Designing a nanobody against the rat NLRP3 pyrin domain

The target is the pyrin domain of rat NLRP3 (NACHT, LRR and PYD domains-containing protein 3), an inflammasome sensor.

Target sequence: MKMMSVRCKLAQYLEDLEDVDLKKFKMHLEDYPPEKGCVPIPRGQMEKADHLDLATLMIDFNGEEKAWGMAVWIFAAINRRDLWEKAKKDQPE

Starting nanobody, 115 residues: QLQLVESGGGLVQAGGSMRLSCAASRNIRFYIMGWHRQAPGKQRELVAKILADATLYADSVKGRFTISRDNTKNTVYLQMNSLKVEDTAVYYCAAESLFSSKEYWGQGTQVTVSS

Folding the sequences together gives this model.
């Protein structure tokens, strides 16, 4: 079976972020959680997270649907237009 | 439930400018907002969309149209410059939720570009 999990897919999108963009991503995640009842991720865990860790944390704290929506919004907010449109099209049901 | 109401359409000469507005009944910060258009006998097509500060445009309008938003007024704009007869269509405001597949559409506003 070759179906990728939502976590693995999200991590792949995050792996496209170089250090500067990953830092910006974490800043937005910390400061601007979506209004739809999203749970903030503790700063200590976020600061040490690599791309896979971050995907896992986002999903663990908020579930797959909210984590994905948060990621799409943040990709747009950090001006990664290539990522947010593609990620929205890949959005899990 | 999100309601969208377009305004600003009408008749304009080719080469002219026009600005469309789309008022939303709720906060639009976390929606992908967009403009689509449908010319007679054609399928509805994307014109422009915006999420946060990121924008995307159809190739046919790049450099002539600008989408923008004012979250404090829950309003999205489409500034249309250098209008062509081919831009004649009904223009629809659309919103897509980030957390579901739900879409919302306005009733449309007619834009007619005369030569």
């Amino acid at each position: 079976m070759k179906m990728m999990s939502v976590r693995c897919k999200l991590a792949q999108y995050l792996e496209d972020l170089e250090d500067v963009d990953l830092k910006k991503f974490k800043m937005h995640l910390e400061d601007y959680p979506p209004e739809k009842g999203c749970v903030p991720i503790p700063r200590g865990q976020m600061e040490k997270a690599d791309h896979l860790d971050l995907a896992t944390l986002m999903i663990d704290f908020n579930g797959e649907e909210k984590a994905w929506g948060m990621a799409v919004w943040i990709f747009a907010a950090i001006n990664r237009r290539d990522l947010w449109e593609k990620a929205k099209k890949d959005q899990p049901e | 439930q999100l309601q969208l109401v377009e305004s600003g359409g009408g008749l304009v000469q080719a080469g002219g400018s026009m600005r469309l507005s789309c008022a939303a009944s709720r906060n639009i910060r976390f929606y992908i907002m967009g403009w689509h258009r449908q010319a007679p006998g054609k399928q509805r097509e994307l014109v422009a969309k915006i999420l946060a500060d990121a924008t995307l445009y159809a190739d046919s309008v790049k450099g002539r149209f600008t989408i923008s938003r004012d979250n404090t007024k829950n309003t999205v704009y489409l500034q249309m410059n250098s209008l062509k007869v081919e831009d004649t269509a009904v223009y629809y405001c659309a919103a897509e939720s980030l957390f579901s597949s739900k879409e919302y559409w306005g009733q449309g506003t007619q834009v007619t570009v005369s030569s």

The site is mostly helical. It includes the target's nonpolar Met70, Val72, Trp73, Ala76, Ala77 and Trp84, along with charged Glu35, Arg81, Glu85 and Lys88. The nanobody meets it with three loops, CDR1, CDR2 and CDR3. Numbering runs sequentially along each chain and follows no antibody scheme.

Nothing here has been measured: all structures and effects on binding are computed. Each step makes substitutions in the baseline, the best design so far, and is compared with it.

Step 1 puts tyrosine in place of Phe99, a CDR3 residue that rests against the target's Lys66 and Gly69. In terms of predicted binding, this is a large setback from the baseline. The variant cannot be placed reliably on the target, so its contacts are unknown. The added hydroxyl may lack room so near the helix backbone.

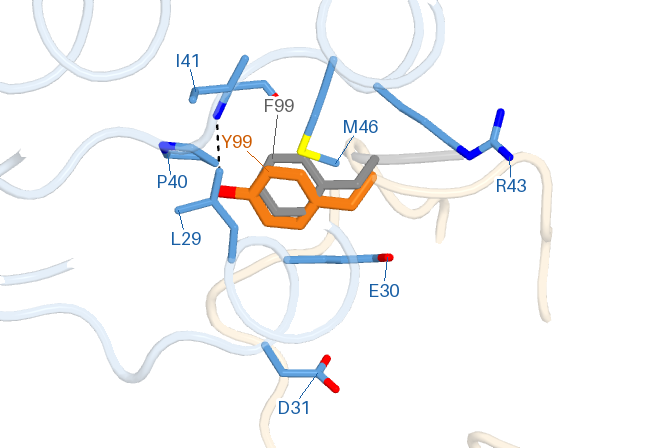
Tyrosine (orange) in place of Phe99 (gray), with the old binder laid onto the new pose and target residues including Glu30, Asp31 and Arg43 in blue. Only one of the repeated predictions is pictured each time, with dashes for its possible hydrogen bonds; the text goes by what most predictions agree on, which may be fewer bonds.

Step 2 puts asparagine in place of Arg29 in CDR1 and valine in place of Leu98 in CDR3. Arg29 lies against the target's Trp73 and makes a backbone hydrogen bond to it; Leu98 touches Val72 and Trp73 and makes a backbone hydrogen bond to Gln91. Compared with the baseline, this binder shows a gain in predicted affinity, and both substitutions are carried forward. The hydrogen bonds survive, both positions give up their packing against Trp73, and Val98 sits against Gly69 and Val72. Shorter side chains may let the loops settle better, though this step cannot apportion the credit.

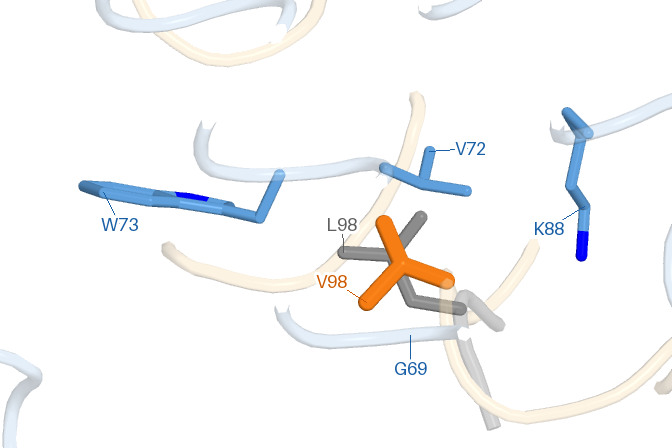
Valine in place of Leu98, with the target's Gly69, Val72, Trp73 and Lys88.

Step 3 tries aspartate in place of Ile32, which contacts the target's Trp84 and Lys88 from CDR1. The substitution leaves predicted binding about the same, and Ile32 stays. Asp32 touches Trp84 and hydrogen-bonds to it, but the Lys88 contact goes, as does the bond from binder Asn29 to Trp73. Gains and losses plausibly cancel.

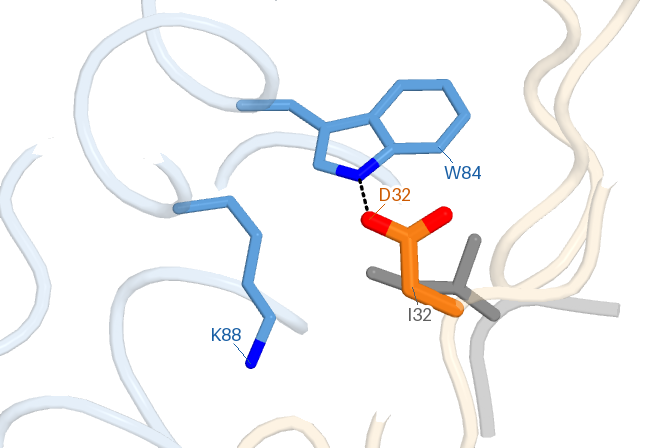
Aspartate in place of Ile32, with the target's Trp84 and Lys88.

Step 4 returns leucine in place of Val98, which sits against the target's Gly69 and Val72. The computed change in binding is a decrease. Leu98 trades Gly69 for Trp73, while binder Ala52, Ala54 and Glu96 lose packing against Ala76, Trp84 and Lys88, respectively. Because Asn29 remains, this isolates a benefit of valine, perhaps that its smaller bulk lets the rest of the binder sit closer.

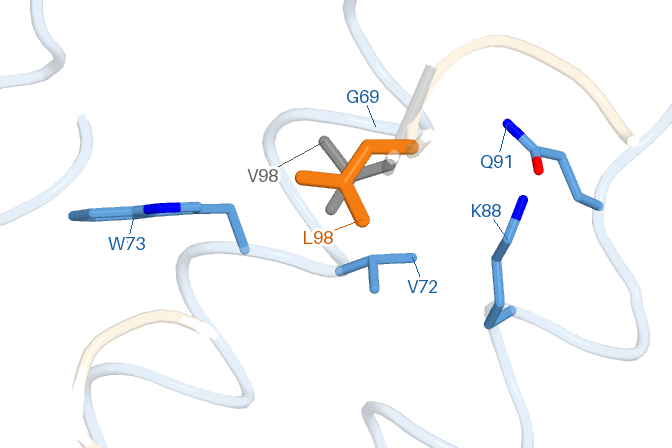
Leucine in place of Val98, with the target's Gly69, Val72, Trp73 and Gln91.

Step 5 puts glycine in place of Ala52, a CDR2 residue nestled against the target's Ala76 and Ala77. For modelled binding, this is a long way backward from the baseline. Gly52 holds no lasting contact with the target. Alanine's methyl group probably fills a shallow space on the helix, and glycine may also loosen the loop.

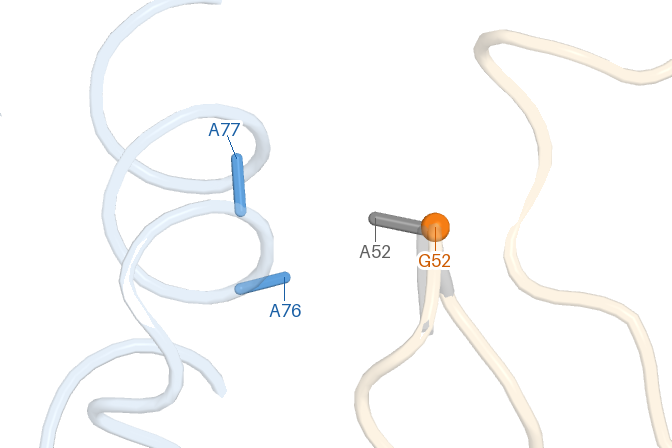
Glycine in place of Ala52, with the target's Ala76 and Ala77.

Step 6 combines valine in place of Asn29, which has the backbone hydrogen bond to the target's Trp73, with histidine in place of Leu56, which touches Glu85 from CDR2. Against the baseline, this binder shows a loss of predicted affinity. Val29 keeps the bond and reaches Pro33, but His56 finds no stable partner. The binder shifts, and its Ile32, Lys49 and Leu51 lose packing against Lys88, Trp84 and Val72, respectively. That may explain the loss, and either substitution could be responsible.

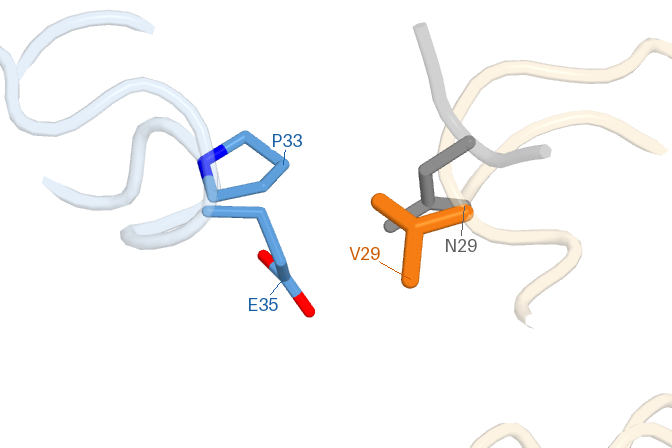
Valine in place of Asn29, with the target's Pro33 and Glu35.

Step 7 tries valine in place of Leu51, a CDR2 residue lying among the target's Val72, Trp73, Ala76 and Trp84. This makes no appreciable difference to predicted binding, so Leu51 stays. Val51 reaches only Ala76 and Trp84. Meanwhile binder Asn29 gains packing and a hydrogen bond with the target's Tyr32, which may compensate for the shorter reach.

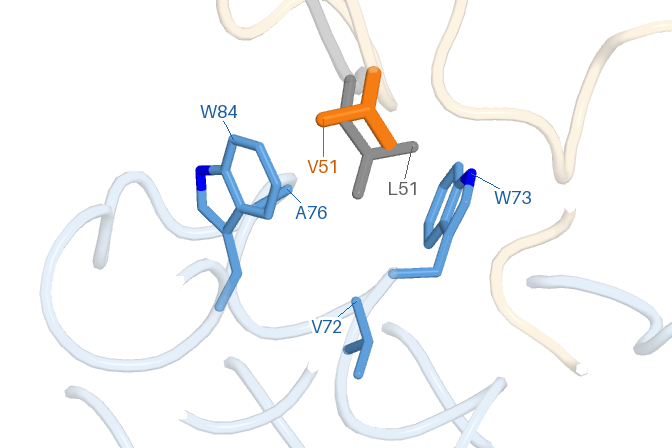
Valine in place of Leu51, with the target's Val72, Trp73, Ala76 and Trp84.

Step 8 puts isoleucine in place of Phe30 and tryptophan in place of Leu51. Phe30, in CDR1, contacts the target's Tyr32, Pro33, Lys36 and Trp73, while Leu51 occupies the nonpolar patch just described. The predicted change in binding is a large decrease. No dependable bound arrangement emerges. Tryptophan may overfill the patch, or isoleucine may be a poor replacement for a flat ring; the effects cannot be separated.

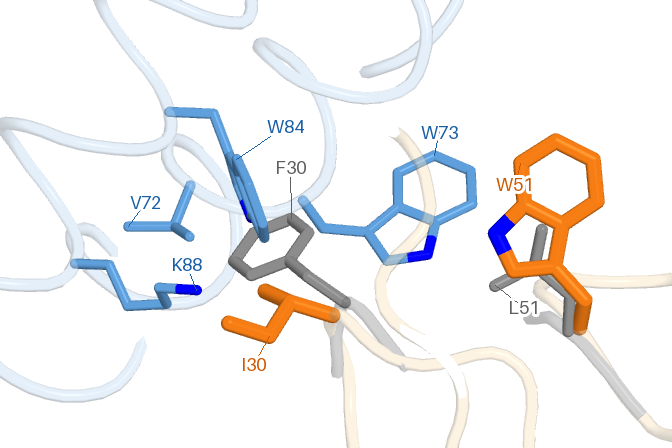
Isoleucine in place of Phe30 and tryptophan in place of Leu51, with the old binder laid onto the new pose and the target's Val72, Trp73, Trp84 and Lys88.

Step 9 pairs alanine in place of Phe30, with those same contacts, and methionine in place of Lys49, which leans on the target's Trp84 from CDR2. In terms of expected binding, the pair falls far behind the baseline. The binder's position is again uncertain. Losing the ring that spans the target's Pro33 and Trp73 is a plausible cause, but so is losing lysine's charge.

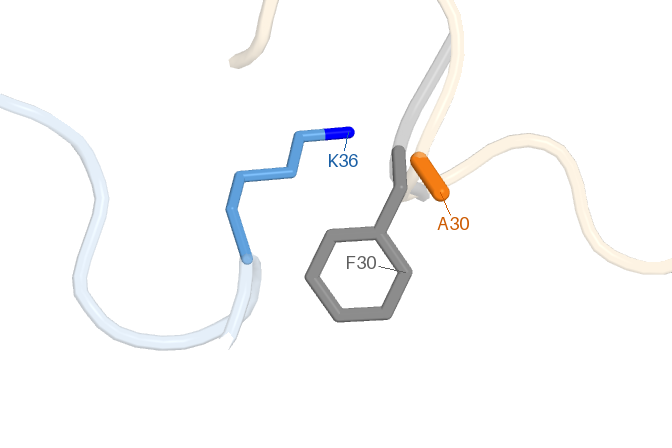
Alanine in place of Phe30, with the old binder laid onto the new pose and the target's Lys36.

Step 10 puts aspartate in place of Leu56, which touches the target's Glu85. Relative to the baseline, this binder shows a gain in computed affinity, and Asp56 is carried forward. It lies against Arg81 and forms a salt bridge with it, while binder Lys49 gains a salt bridge to Glu85. These pairings of opposite charges apparently outweigh the repulsion expected from Asp56 also being close to Glu85.

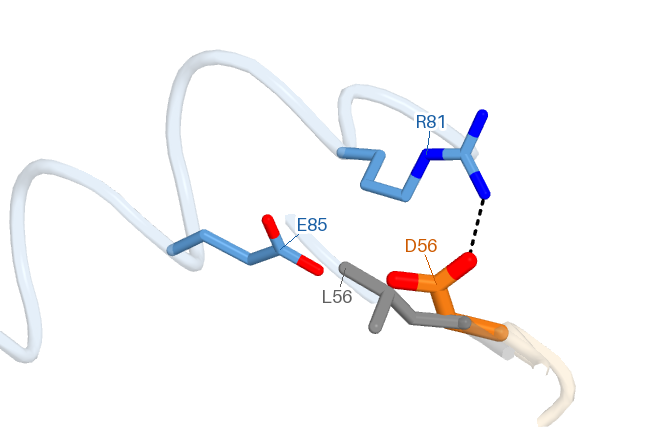
Aspartate in place of Leu56, with the target's Arg81 and Glu85.

Step 11 puts tyrosine in place of Ala52, now touching the target's Trp73, Ala76 and Ala77, and phenylalanine in place of Val98, beside Gly69 and Val72. Together they make predicted binding much weaker. The modelled complex is too uncertain to read contacts from. Both positions face a helix at close range, so either ring could crowd it.

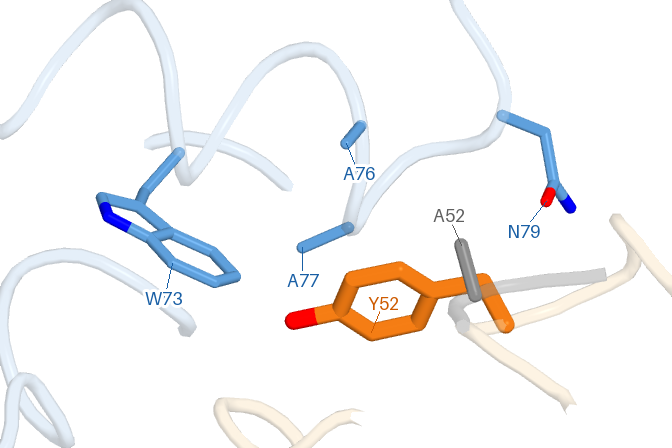
Tyrosine in place of Ala52, with the old binder laid onto the new pose and the target's Trp73, Ala76, Ala77 and Asn79.

Step 12 tries lysine in place of Phe30, now against the target's Tyr32, Pro33, Glu35 and Trp73, and methionine in place of binder Ile32, against Trp84 and Lys88. The modelled change in binding is a large decrease. Lys30 forms a salt bridge with Glu35 but abandons the ring's other partners, and Met32 moves to Ala76. The binder shifts, parting its Lys49 from Trp84 and Glu85. The new charge pair seems unable to repay these losses, whichever substitution drives them.

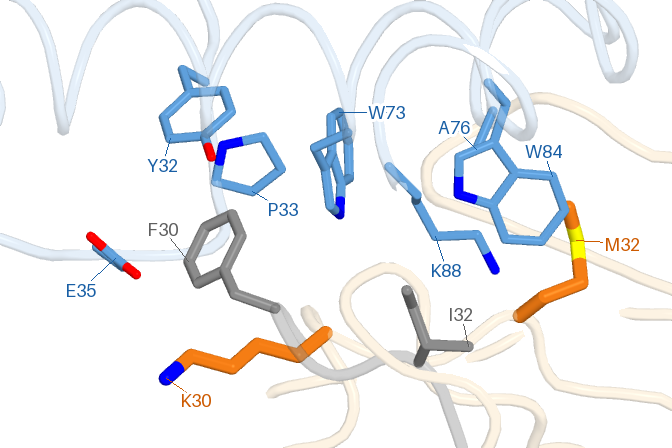
Lysine in place of Phe30 and methionine in place of Ile32, with target residues including Glu35, Trp73, Ala76 and Trp84.

Step 13 again puts glycine in place of Ala52, which touches the target's Trp73, Ala76 and Ala77, this time with Asp56 in the binder. In predicted binding, it is a setback from the baseline. Gly52 again has no persistent contact, and neighboring Leu51, Ala54 and Asp56 lose packing against Val72, Ala76 and Arg81, respectively. The methyl group seems to help seat CDR2 as a whole.

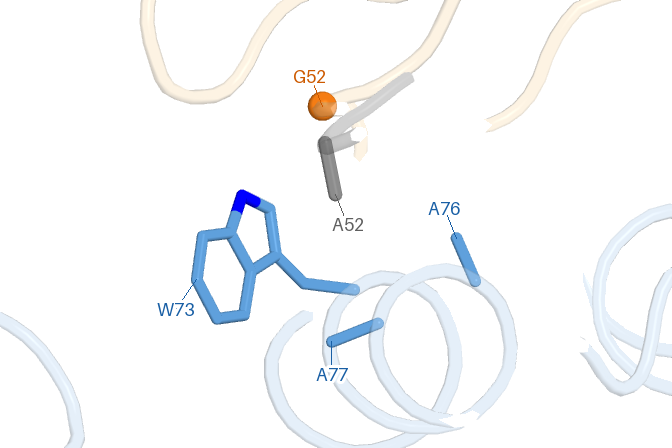
Glycine in place of Ala52, with the target's Trp73, Ala76 and Ala77.

Step 14 combines tyrosine in place of Leu51, among the target's Val72, Trp73, Ala76 and Trp84, with arginine in place of Ser101, a CDR3 residue that only grazes Lys88, Gln91 and Glu93. Compared with the baseline, this binder shows a large loss of predicted affinity. It has no trustworthy placement. Tyrosine may be too bulky for the patch, or arginine may be repelled by Lys88.

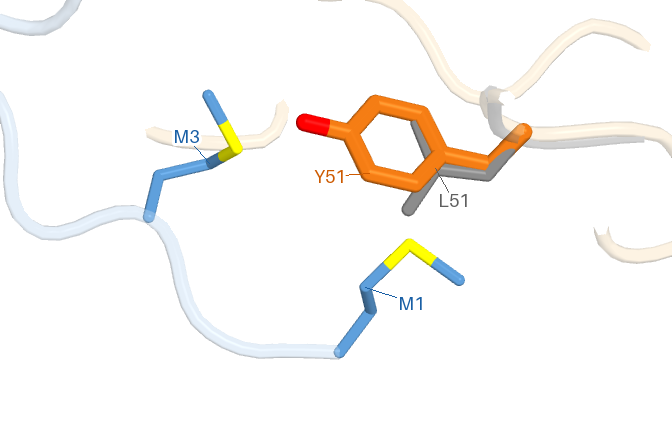
Tyrosine in place of Leu51, with the old binder laid onto the new pose and the target's Met1 and Met3.

Step 15 puts glycine in place of Ser100, a CDR3 residue with a backbone hydrogen bond to the target's Lys88. This leaves computed binding essentially unchanged, and Ser100 stays. Gly100 makes the same bond, which suggests that the main chain does the work here.

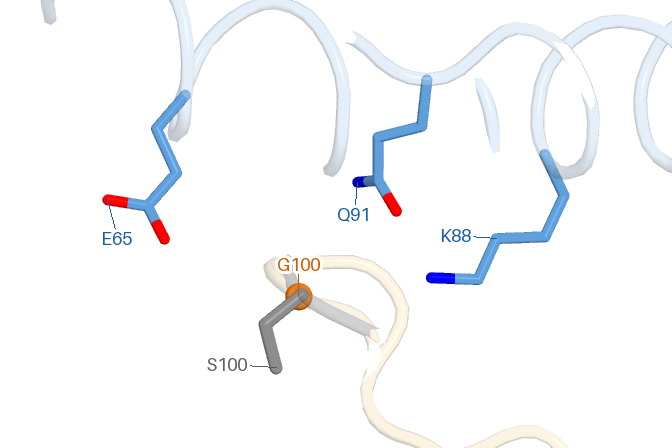
Glycine in place of Ser100, with the target's Glu65, Lys88 and Gln91.

Step 16 tries tyrosine in place of Phe30, which contacts the target's Tyr32, Pro33, Glu35 and Trp73. The predicted change in binding is a slight increase, and Tyr30 is kept. It holds on to Pro33 and Trp73, exchanging Tyr32 and Glu35 for Met70. Keeping the ring while reaching this nonpolar neighbor may account for the small gain; no hydrogen bond to the target appears for the hydroxyl.

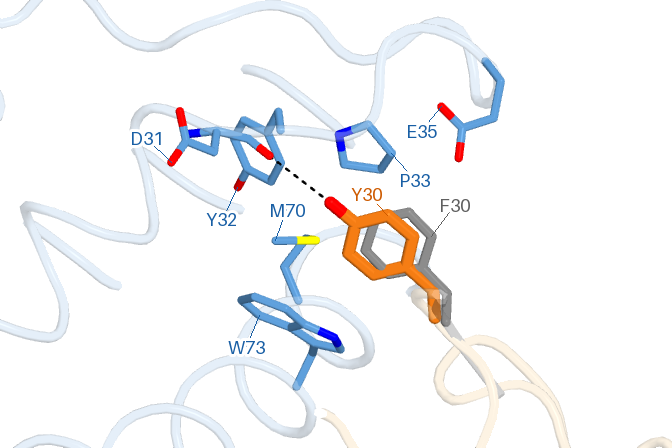
Tyrosine in place of Phe30, with target residues including Pro33, Met70 and Trp73.

The best design overall carries Asn29, Tyr30, Asp56 and Val98. It is predicted to bind far better than the starting nanobody, and its interface is modelled with confidence.

Final sequence: QLQLVESGGGLVQAGGSMRLSCAASRNINYYIMGWHRQAPGKQRELVAKILADATDYADSVKGRFTISRDNTKNTVYLQMNSLKVEDTAVYYCAAESVFSSKEYWGQGTQVTVSS

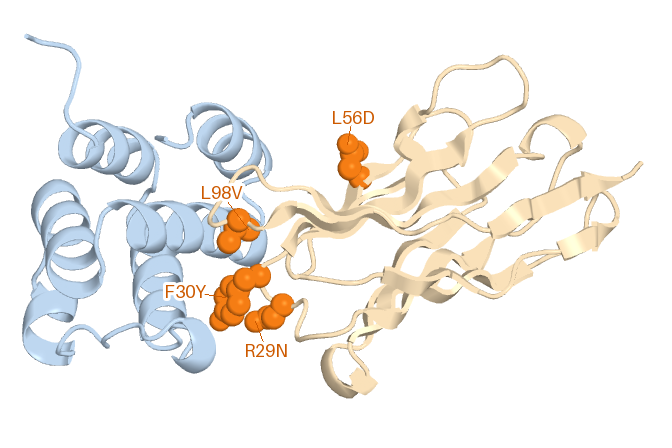
The final complex, with the target pale blue, the binder pale orange and the side chains that differ from the start as orange spheres.

Against this target, the predictions favor a close nonpolar fit around its Trp73, Ala76 and Trp84. On the binder, that means an aromatic ring at position 30, with tyrosine slightly ahead, leucine or valine at 51, alanine at 52, valine over leucine at 98, and phenylalanine at 99. They also favor complementary charges: binder Asp56, Lys49 and Glu96 pair with the target's Arg81, Glu85 and Lys88, though only Asp56 is tested alone. Positions 29, 97, 98 and 100 supply backbone hydrogen bonds, and there is room for aspartate at 32 or glycine at 100.

The predictions argue against glycine at 52 and tyrosine at 99. They also disfavor removing the ring at 30 or adding rings at 51, 52 or 98, with less certainty, since each of those substitutions comes paired with another.